Designing a minibinder against a Xanthomonadaceae AMP-binding protein

Let's begin with a phenylalanine. It sits on a short strand of our target, an AMP-binding protein from Xanthomonadaceae, with tryptophan-bearing helices to one side and a leucine-rich helix to the other.

Here is the target, possibly one domain of the protein: MLLAHRQSAALLTPRDDRHTVLLDADAALWACASTQAPTVALHPQHPAYVLYTSGSTGTPKGVINTHAGIDNRLQWMQQALQLQPEQRVLQKTPVGFDVSVWELFWPLRVGARLVLSEPGGHKDPAYLIDLIERTGVDTVHFVPSMLRVFLDVLPQ

And here is our starting binder, 88 residues long: LRKLRLIISFDGRPFFISAELPFGSGSRSFKLLIIEQDKDDPNKVYVYLYYRDSDGKKYASKYTYDFDSNSFIDSEEFTDDELEKLLL

In silico complex, binder last:
């Protein structure tokens, strides 16, 4: 199954062996669906998600992550960092990077708030500062090089 | 003042710095100098920060984070002269 928008789906070659759901056009498919948690038989070793990295050979490589792997990561983060339900986590890391997974699912697991950046906004420290201030984000991730840039742009 | 929790990944391991960031205030700024791992203990990381307080006094601080306890376990302040040695 492929989840897309009409615009993004138009960039892909059509396939008969792939079911596509358009998030902007096919809302009727889930409009009356249950809001209850799904009853699905899961094993900790079942695949949960795949991320593609830029391989050193120039070909992107898929990295498979299990339900046990992501659950263990989020449990460890919660034990270490104690996210509270009233807190607000910024999701800004592109979804092709593993940091994006816990930016996305850690607040959802806790019942905290998720704040989304605009596409490409992670590259713009002035945009990020404005977004954090406007939305009341209290939790944000940086790698050291980006933290340095972010701190250098902060008002004095 | 609003506090902003900064989560930093070092070598794929996240930790956080609690900071008060003065959005729209000019009372202080701080700057990340260096993050380094202890040469002998892979579970210790040093965070070096530079900032000024409300009186304009300069600080360079070294914070020791311990991944075993998930906490900052030590801090040390430097003068401007000591900071110059650290940056060389």
């Amino acid at each position: 199954m492929l989840l897309a928008h009409r615009q993004s789906a138009a960039l892909l070659t059509p396939r008969d062996d792939r079911h596509t759901v358009l998030l902007d056009a096919d809302a009727a498919l889930w409009a009356c669906a249950s809001t209850q948690a799904p009853t699905v038989a899961l094993h900790p070793q079942h695949p949960a998600y795949v991320l593609y990295t830029s391989g050193s050979t120039g070909t992107p490589k898929g990295v498979i992550n299990t339900h046990a792997g992501i659950d263990n990561r989020l449990q460890w983060m919660q034990q270490a960092l104690q996210l509270q339900p009233e807190q607000r986590v910024l999701q800004k890391t592109p979804v092709g990077f593993d940091v994006s997974v816990w930016e996305l699912f850690w607040p959802l697991r806790v019942g905290a708030r998720l704040v989304l950046s605009e596409p490409g906004g992670h590259k713009d420290p002035a945009y990020l500062i404005d977004l954090i201030e406007r939305t009341g984000v209290d939790t944000v991730h940086f790698v050291p090089s980006m933290l340095r840039v972010f701190l250098d742009v902060l008002p004095q | 003042l609003r506090k902003l929790r900064l989560i930093i990944s070092f070598d794929g391991r996240p930790f956080f710095i609690s900071a008060e960031l003065p959005f729209g205030s000019g009372s202080r700024s701080f700057k990340l100098l260096i993050i380094e791992q202890d040469k002998d203990d892979p579970n210790k990381v040093y965070v070096y920060l530079y900032y000024r307080d409300s009186d304009g006094k300069k600080y360079a601080s070294k914070y020791t984070y311990d991944f075993d306890s998930n906490s900052f376990i030590d801090s040390e302040e430097f003068t401007d002269d000591e900071l110059e040695k650290l940056l060389l």

Every structure and effect you will hear about is a model's prediction, and none has been tested in an experiment.

That phenylalanine is the target's Phe142. The binder's first strand lies alongside it, making backbone hydrogen bonds to the target's Asp138, Val140 and Phe142. A script chooses changes to the binder, and we compare each variant with the parent, meaning the best design so far.

We start with I7S+L21I. The binder's Ile7 nestles against the target's Leu81, Trp102, Trp106, Thr139 and His141, while its Leu21 touches the target's Leu154. This variant is predicted to bind worse, so the parent stays. The model cannot place it with confidence, which leaves no contacts to read. I suspect a small, polar serine is a poor substitute in such a greasy pocket, though either change could be responsible.

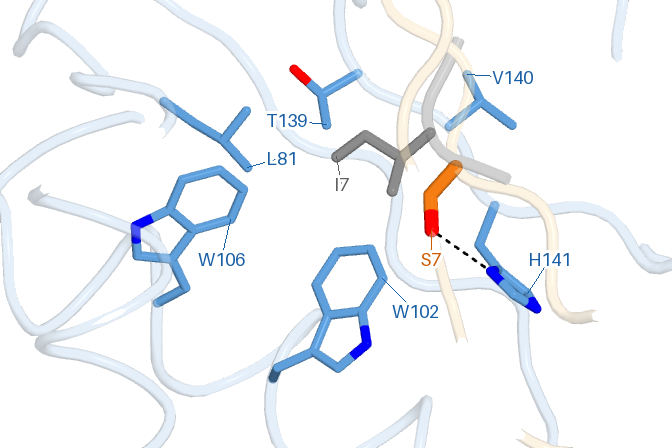
I7S near the target's Leu81, Trp102 and Trp106, with the old side chain gray, the new one orange and target residues blue. These views use one predicted model apiece and draw its polar contacts as dashes; a bond that most other predictions lack is treated as absent in the text.

Next is R2Y+G12A+L21Y. The binder's Arg2 hydrogen-bonds to the backbone of the target's Ile132 and rests on Gly136. Its Gly12 grazes the target's Arg73, and its Leu21 again meets Leu154. The modelled binder now takes to the target less readily, and we set it aside. Tyr2 keeps the hydrogen bond but leaves Gly136, Ala12 finds no lasting partner, and Tyr21 adds the target's Leu151. With contacts both gained and lost elsewhere, no single cause stands out.

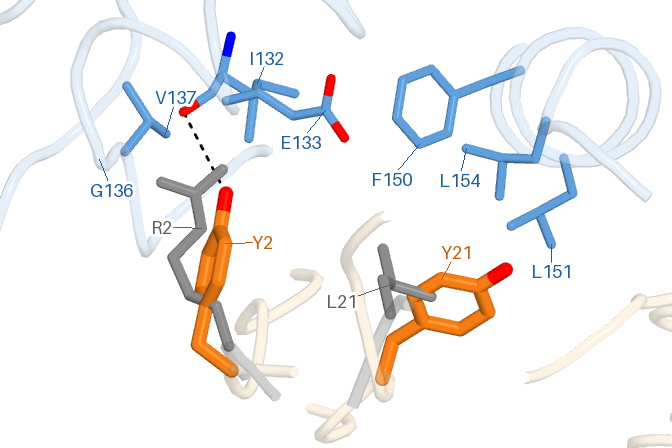
R2Y and L21Y, with the target's Ile132, Gly136, Leu151 and Leu154.

Consider I8Y+S9K+F23Q. The binder's Ile8 lies on the target's Pro144 and Leu147, Ser9 hydrogen-bonds to the target's His141, and Phe23 covers the target's Ile129, Ile132, Glu133 and Leu154. These changes are predicted to weaken binding greatly, and none is kept. No reliable placement emerges. Plausibly the longer side chains crowd the paired strands, or glutamine cannot replace a ring on a largely nonpolar patch.

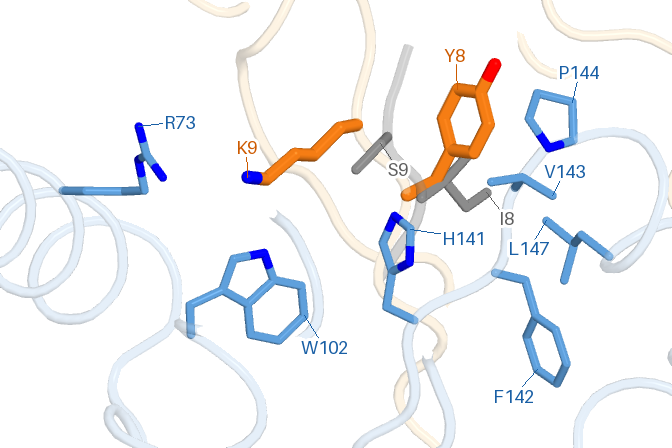
I8Y and S9K beside the target's His141, Phe142, Pro144 and Leu147.

Now take F16P+F30V+A60Y. The binder's Phe16 touches the target's Leu81, Phe30 touches the target's Leu151, and Ala60 has no regular partner. With these in place, predicted binding rises, and this becomes the parent. Pro16 still meets Leu81, Val30 only skims Leu151, and Tyr60 stays off the target. Meanwhile the binder's Phe23 gains Leu151, and its Ile8 gains the target's Val143. Perhaps smaller side chains let their neighbors settle, but other contacts disappear, and we cannot credit any one change.

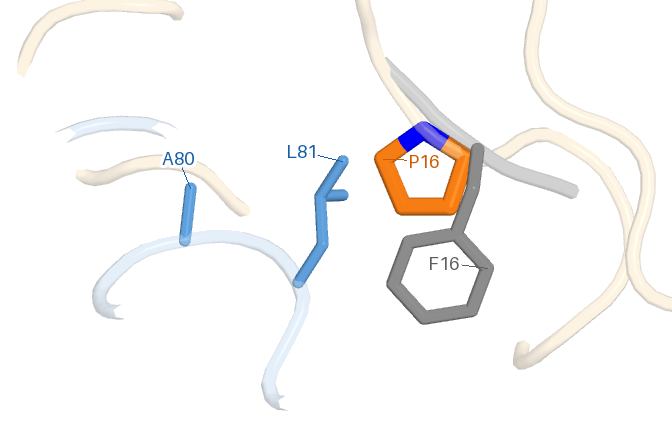
F16P next to the target's Ala80 and Leu81.

We come to L6W+F23A. In this parent, the binder's Leu6 rests on the target's Phe142, and its Phe23 on the target's Leu151. The computed effect on binding is strongly unfavorable, so the parent stands. Trp6 spreads over Phe142, Leu147, Leu151 and Leu154, while Ala23 loses hold of the target. Both replacements of Phe23 have accompanied a large drop, which suggests the ring matters, although tryptophan may also be too bulky at position 6.

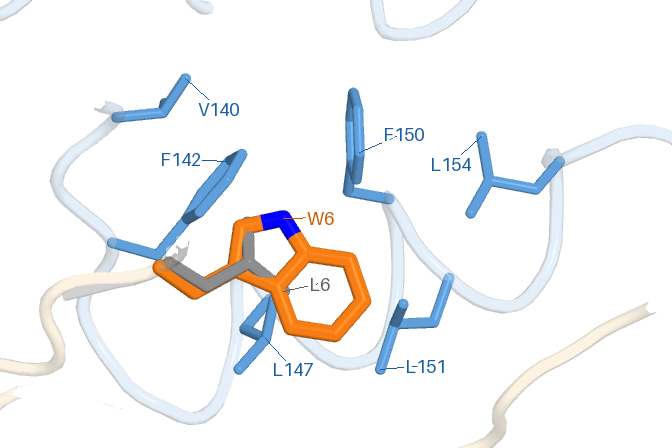
L6W among the target's Phe142, Leu147, Leu151 and Leu154.

What about R5F+L6F+N70P? The binder's Arg5 hydrogen-bonds to the target's Gln87 and the backbone of Leu81. Its Leu6 sits on the target's Phe142, and its Asn70 on the target's Ala80. Here, predicted binding gets worse, and we keep the parent. Phe5 preserves the strand pairing but cannot make arginine's side-chain hydrogen bonds. On the target, Phe6 adds Leu147 and Phe150, and Pro70 adds Trp76. The whole binder shifts, possibly because arginine was helping to anchor it.

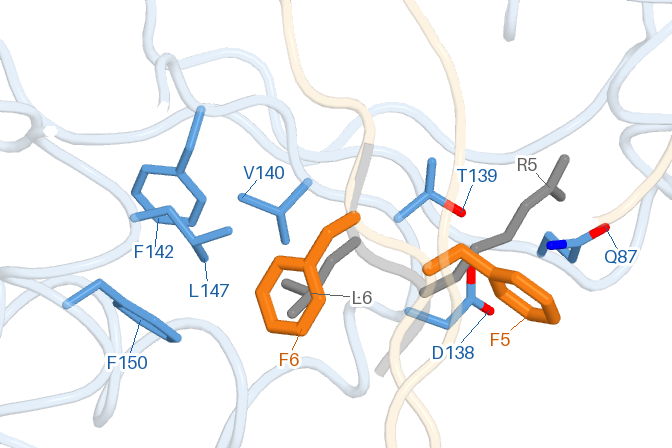
R5F and L6F, with the target's Gln87, Phe142, Leu147 and Phe150.

On to S9R+L33D+I34E. The binder's Ser9 hydrogen-bonds to the target's His141. Its Leu33 makes a backbone hydrogen bond to the target's Arg148, which Ile34 just brushes. The variant is expected to bind worse and is dropped. Arg9 forms a salt bridge with the target's Asp98, but gives up the His141 hydrogen bonds and comes near the target's Arg73, another positive charge. Neither new acid makes a salt bridge with Arg148. Taken with the earlier lysine, this suggests that position 9 suits a small polar residue better than a long cation.

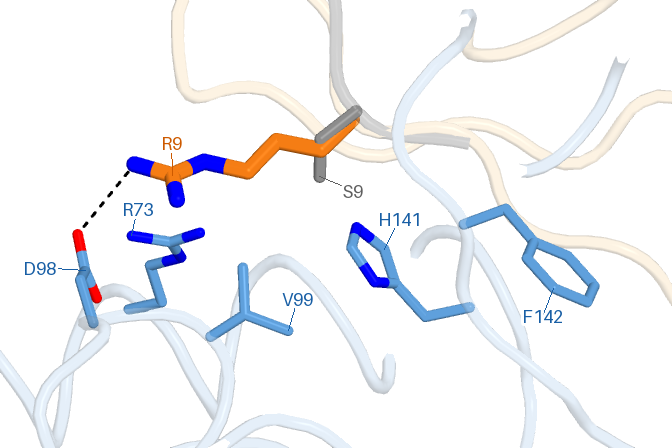
S9R with the target's Arg73, Asp98 and His141.

Then we have L1I+K31R. The binder's Leu1 touches the target's Leu154, and its Lys31 lightly meets the target's Leu151 and Asp152. In the model, this binder engages less readily, so the parent is unchanged. Ile1 moves to the target's Glu133, and Arg31 makes a salt bridge with Asp152. That sounds attractive, and the contacts don't really explain the decline.

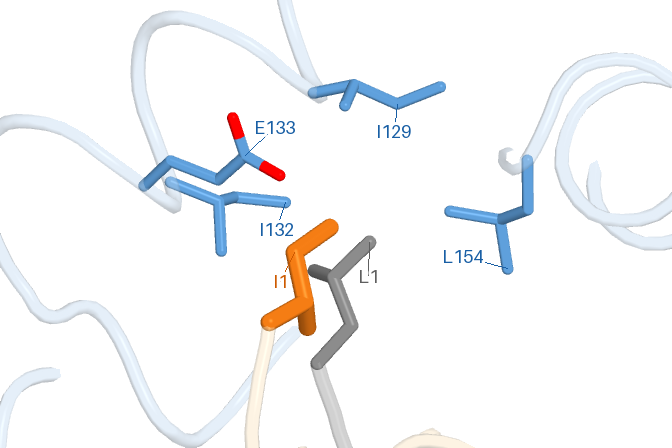
L1I near the target's Glu133 and Leu154.

Let's look at F10Y+L32K. The binder's Phe10 has no lasting target contact. Its Leu32 lies against the target's Pro144 and Leu147 and makes a backbone hydrogen bond to Arg148. The pair is predicted to weaken binding and is not carried forward. Tyr10 remains uninvolved, Lys32 comes away from the target, and the neighboring Leu33 loses its own bond to Arg148. A positive charge probably fits badly on a nonpolar patch beside an arginine.

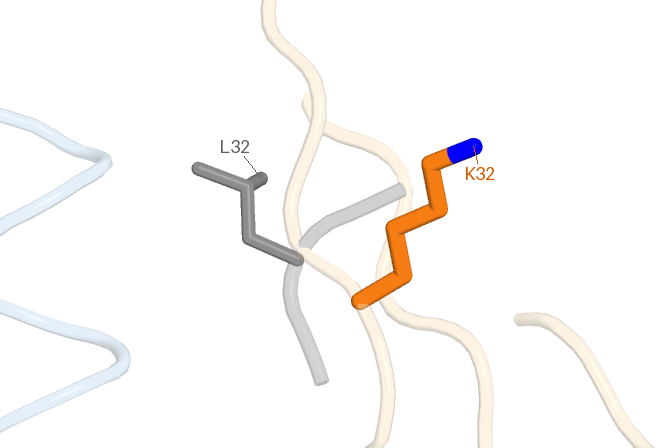
L32K, with the old binder laid onto the new pose and no target residue near enough to draw.

Now for L6F+P14L. The binder's Leu6 touches the target's Phe142, and its Pro14 touches the target's Trp76. With this pair, computed binding goes up, and we have a new parent. Phe6 reaches across the target's Val140, Phe142, Leu147, Phe150 and Leu151, while Leu14 meets the target's Met77 and Trp102. Fuller nonpolar packing on both sides of the target's strand is the likely reason, though we can't divide the credit. You saw L6F before, in a variant that fell back, so its companions evidently matter.

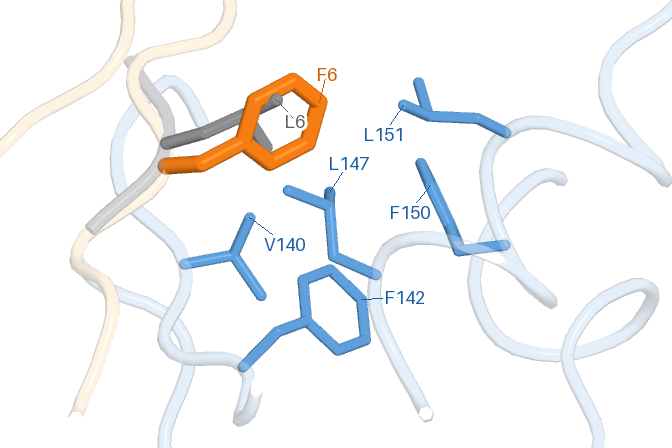
L6F against the target's Val140, Phe142, Leu147, Phe150 and Leu151.

Next comes S18D+S25Q. Neither of these binder serines is in sustained contact with the target. The predicted effect is favorable, and both changes pass into the parent. Asp18 and Gln25 don't engage the target either. Elsewhere, the binder's Phe23 regains the target's Ile129 and Glu133, and its Ser29 meets the target's Gln156. The effect may be indirect, perhaps through the shape of the loop carrying Phe23.

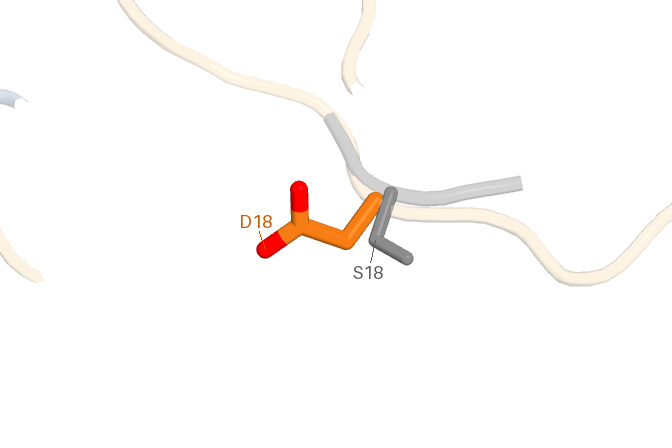
S18D, with no target residue close enough to be shown.

Take L14I+G24Y+K31Q. The binder's Leu14 sits on the target's Met77 and Trp102, and its Gly24 grazes the target's Pro155. Its Lys31 now makes a salt bridge with the target's Asp152 and a hydrogen bond to the backbone of Leu151. This time modelled binding gets worse, and the parent holds. Ile14 trades the target's Trp102 for Trp76, Tyr24 only brushes Leu154, and Gln31 lets go. The binder's Phe23 also slips off Ile129 and Glu133. Any of these could contribute, and since arginine at 31 also appeared in a weaker variant, charge alone may not be the story.

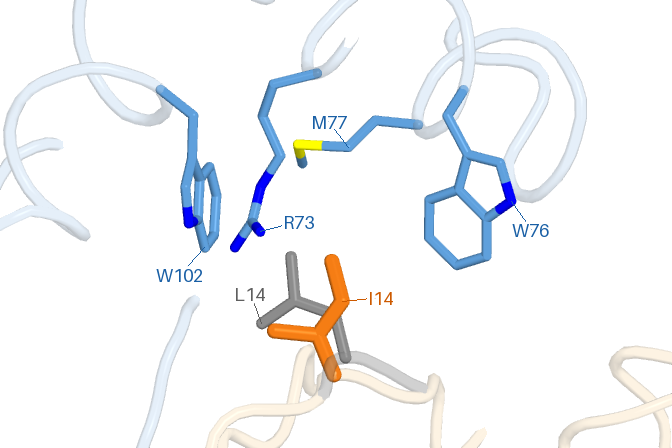
L14I with the target's Trp76, Met77 and Trp102.

We turn to L4I+A19L+D74S. The binder's Leu4 touches the target's Ile132 and Asp138, while its Ala19 and Asp74 have no consistent partners. This variant is predicted to bind better and takes over as parent. Ile4 keeps only Asp138, and Ser74 stays clear of the target. Leu19 reaches the target's Leu151, which the binder's Phe6 gives up. Leucine against leucine is a reasonable source of the gain, but nothing isolates it.

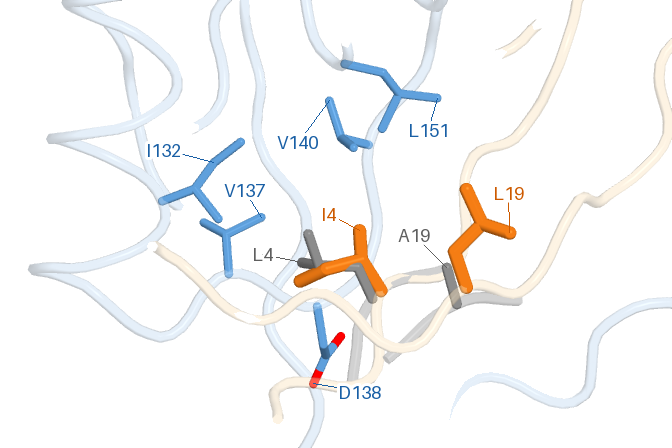
L4I and A19L, with the target's Ile132, Asp138 and Leu151.

Consider F6V+I7V+L32A. The binder's Phe6 covers the target's Val140, Phe142, Leu147 and Phe150. Its Ile7 fills the pocket by the target's Leu81, Trp102, Trp106 and Thr139, and its Leu32 lies on the target's Pro144, Leu147 and Arg148. The computed binder now attaches far less readily, and we discard it. Val6 retains Phe142 and Leu147, Val7 packs only against Trp102, and Ala32 loses contact. The backbone pairing at position 7 survives, so I infer that pairing needs enough side-chain bulk around it.

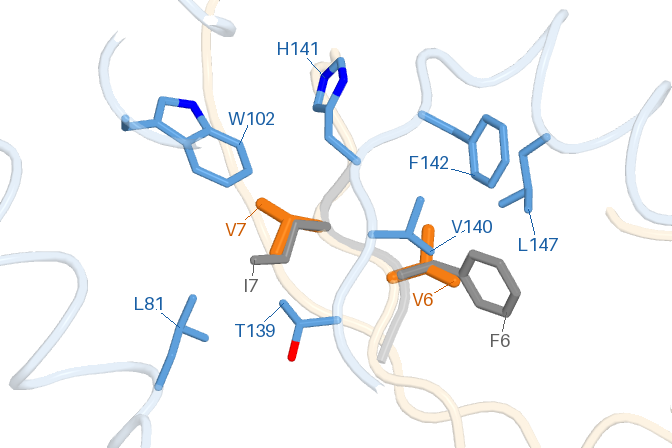
I7V and F6V, with the target's Leu81, Trp102, Phe142 and Leu147.

And here is I8P+R28N. The binder's Ile8 rests on the target's Phe142, Pro144 and Leu147, and its Arg28 skims the target's Gln156. These changes are predicted to weaken binding sharply, so the parent remains. Asn28 gains contacts with the target's Leu151, Leu154 and Pro155, but Pro8 keeps only Pro144. On either side of it, Ile7 loses its backbone pairing with Phe142, and Ser9 its side-chain bond to His141. Proline, with its constrained backbone, probably distorts the strand.

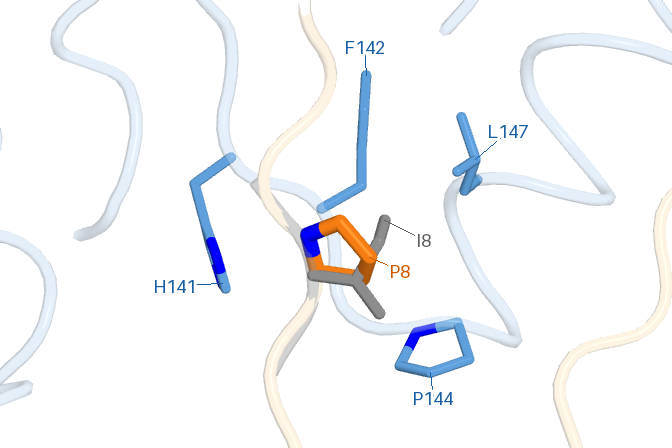
I8P beside the target's His141, Phe142, Pro144 and Leu147.

Our best design, then, is the one made by L4I+A19L+D74S, which also inherits F16P+F30V+A60Y, L6F+P14L and S18D+S25Q. It is predicted to bind far better than the starting binder, with a confidently modelled interface.

Here is its sequence: LRKIRFIISFDGRLFPIDLELPFGQGSRSVKLLIIEQDKDDPNKVYVYLYYRDSDGKKYYSKYTYDFDSNSFISSEEFTDDELEKLLL

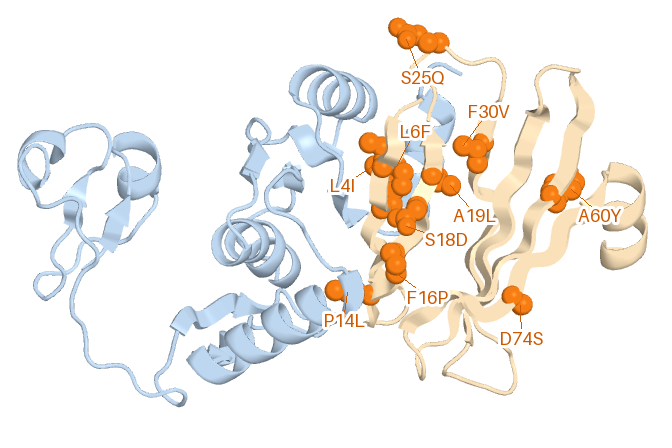
The final complex, with the target pale blue, the binder pale orange and side chains that differ from the start as orange spheres.

So what does this target want? Bearing in mind that changes always came in groups, the predictions favor an unbroken binder strand paired with the target's Asp138, Val140 and Phe142. Along that strand, they favor arginine at 5 to reach the backbone of the target's Leu81, phenylalanine at 6 against Phe142 and Phe150, isoleucine at 7 in the tryptophan pocket, isoleucine at 8 on Pro144 and Leu147, and a small serine at 9 for His141.

Around it, they favor nonpolar cover from the binder: Leu14 on the target's Met77 and Trp102, Leu19 and Leu21 on Leu151, Phe23 on the patch around Ile129, and Leu32 on Pro144 and Leu147. At the rim, the binder's Lys31 pairs with the target's Asp152. The predictions argue against shrinking the nonpolar anchors or making them polar, against proline at 8, and against positive charges at 9 or 32, near the target's arginines.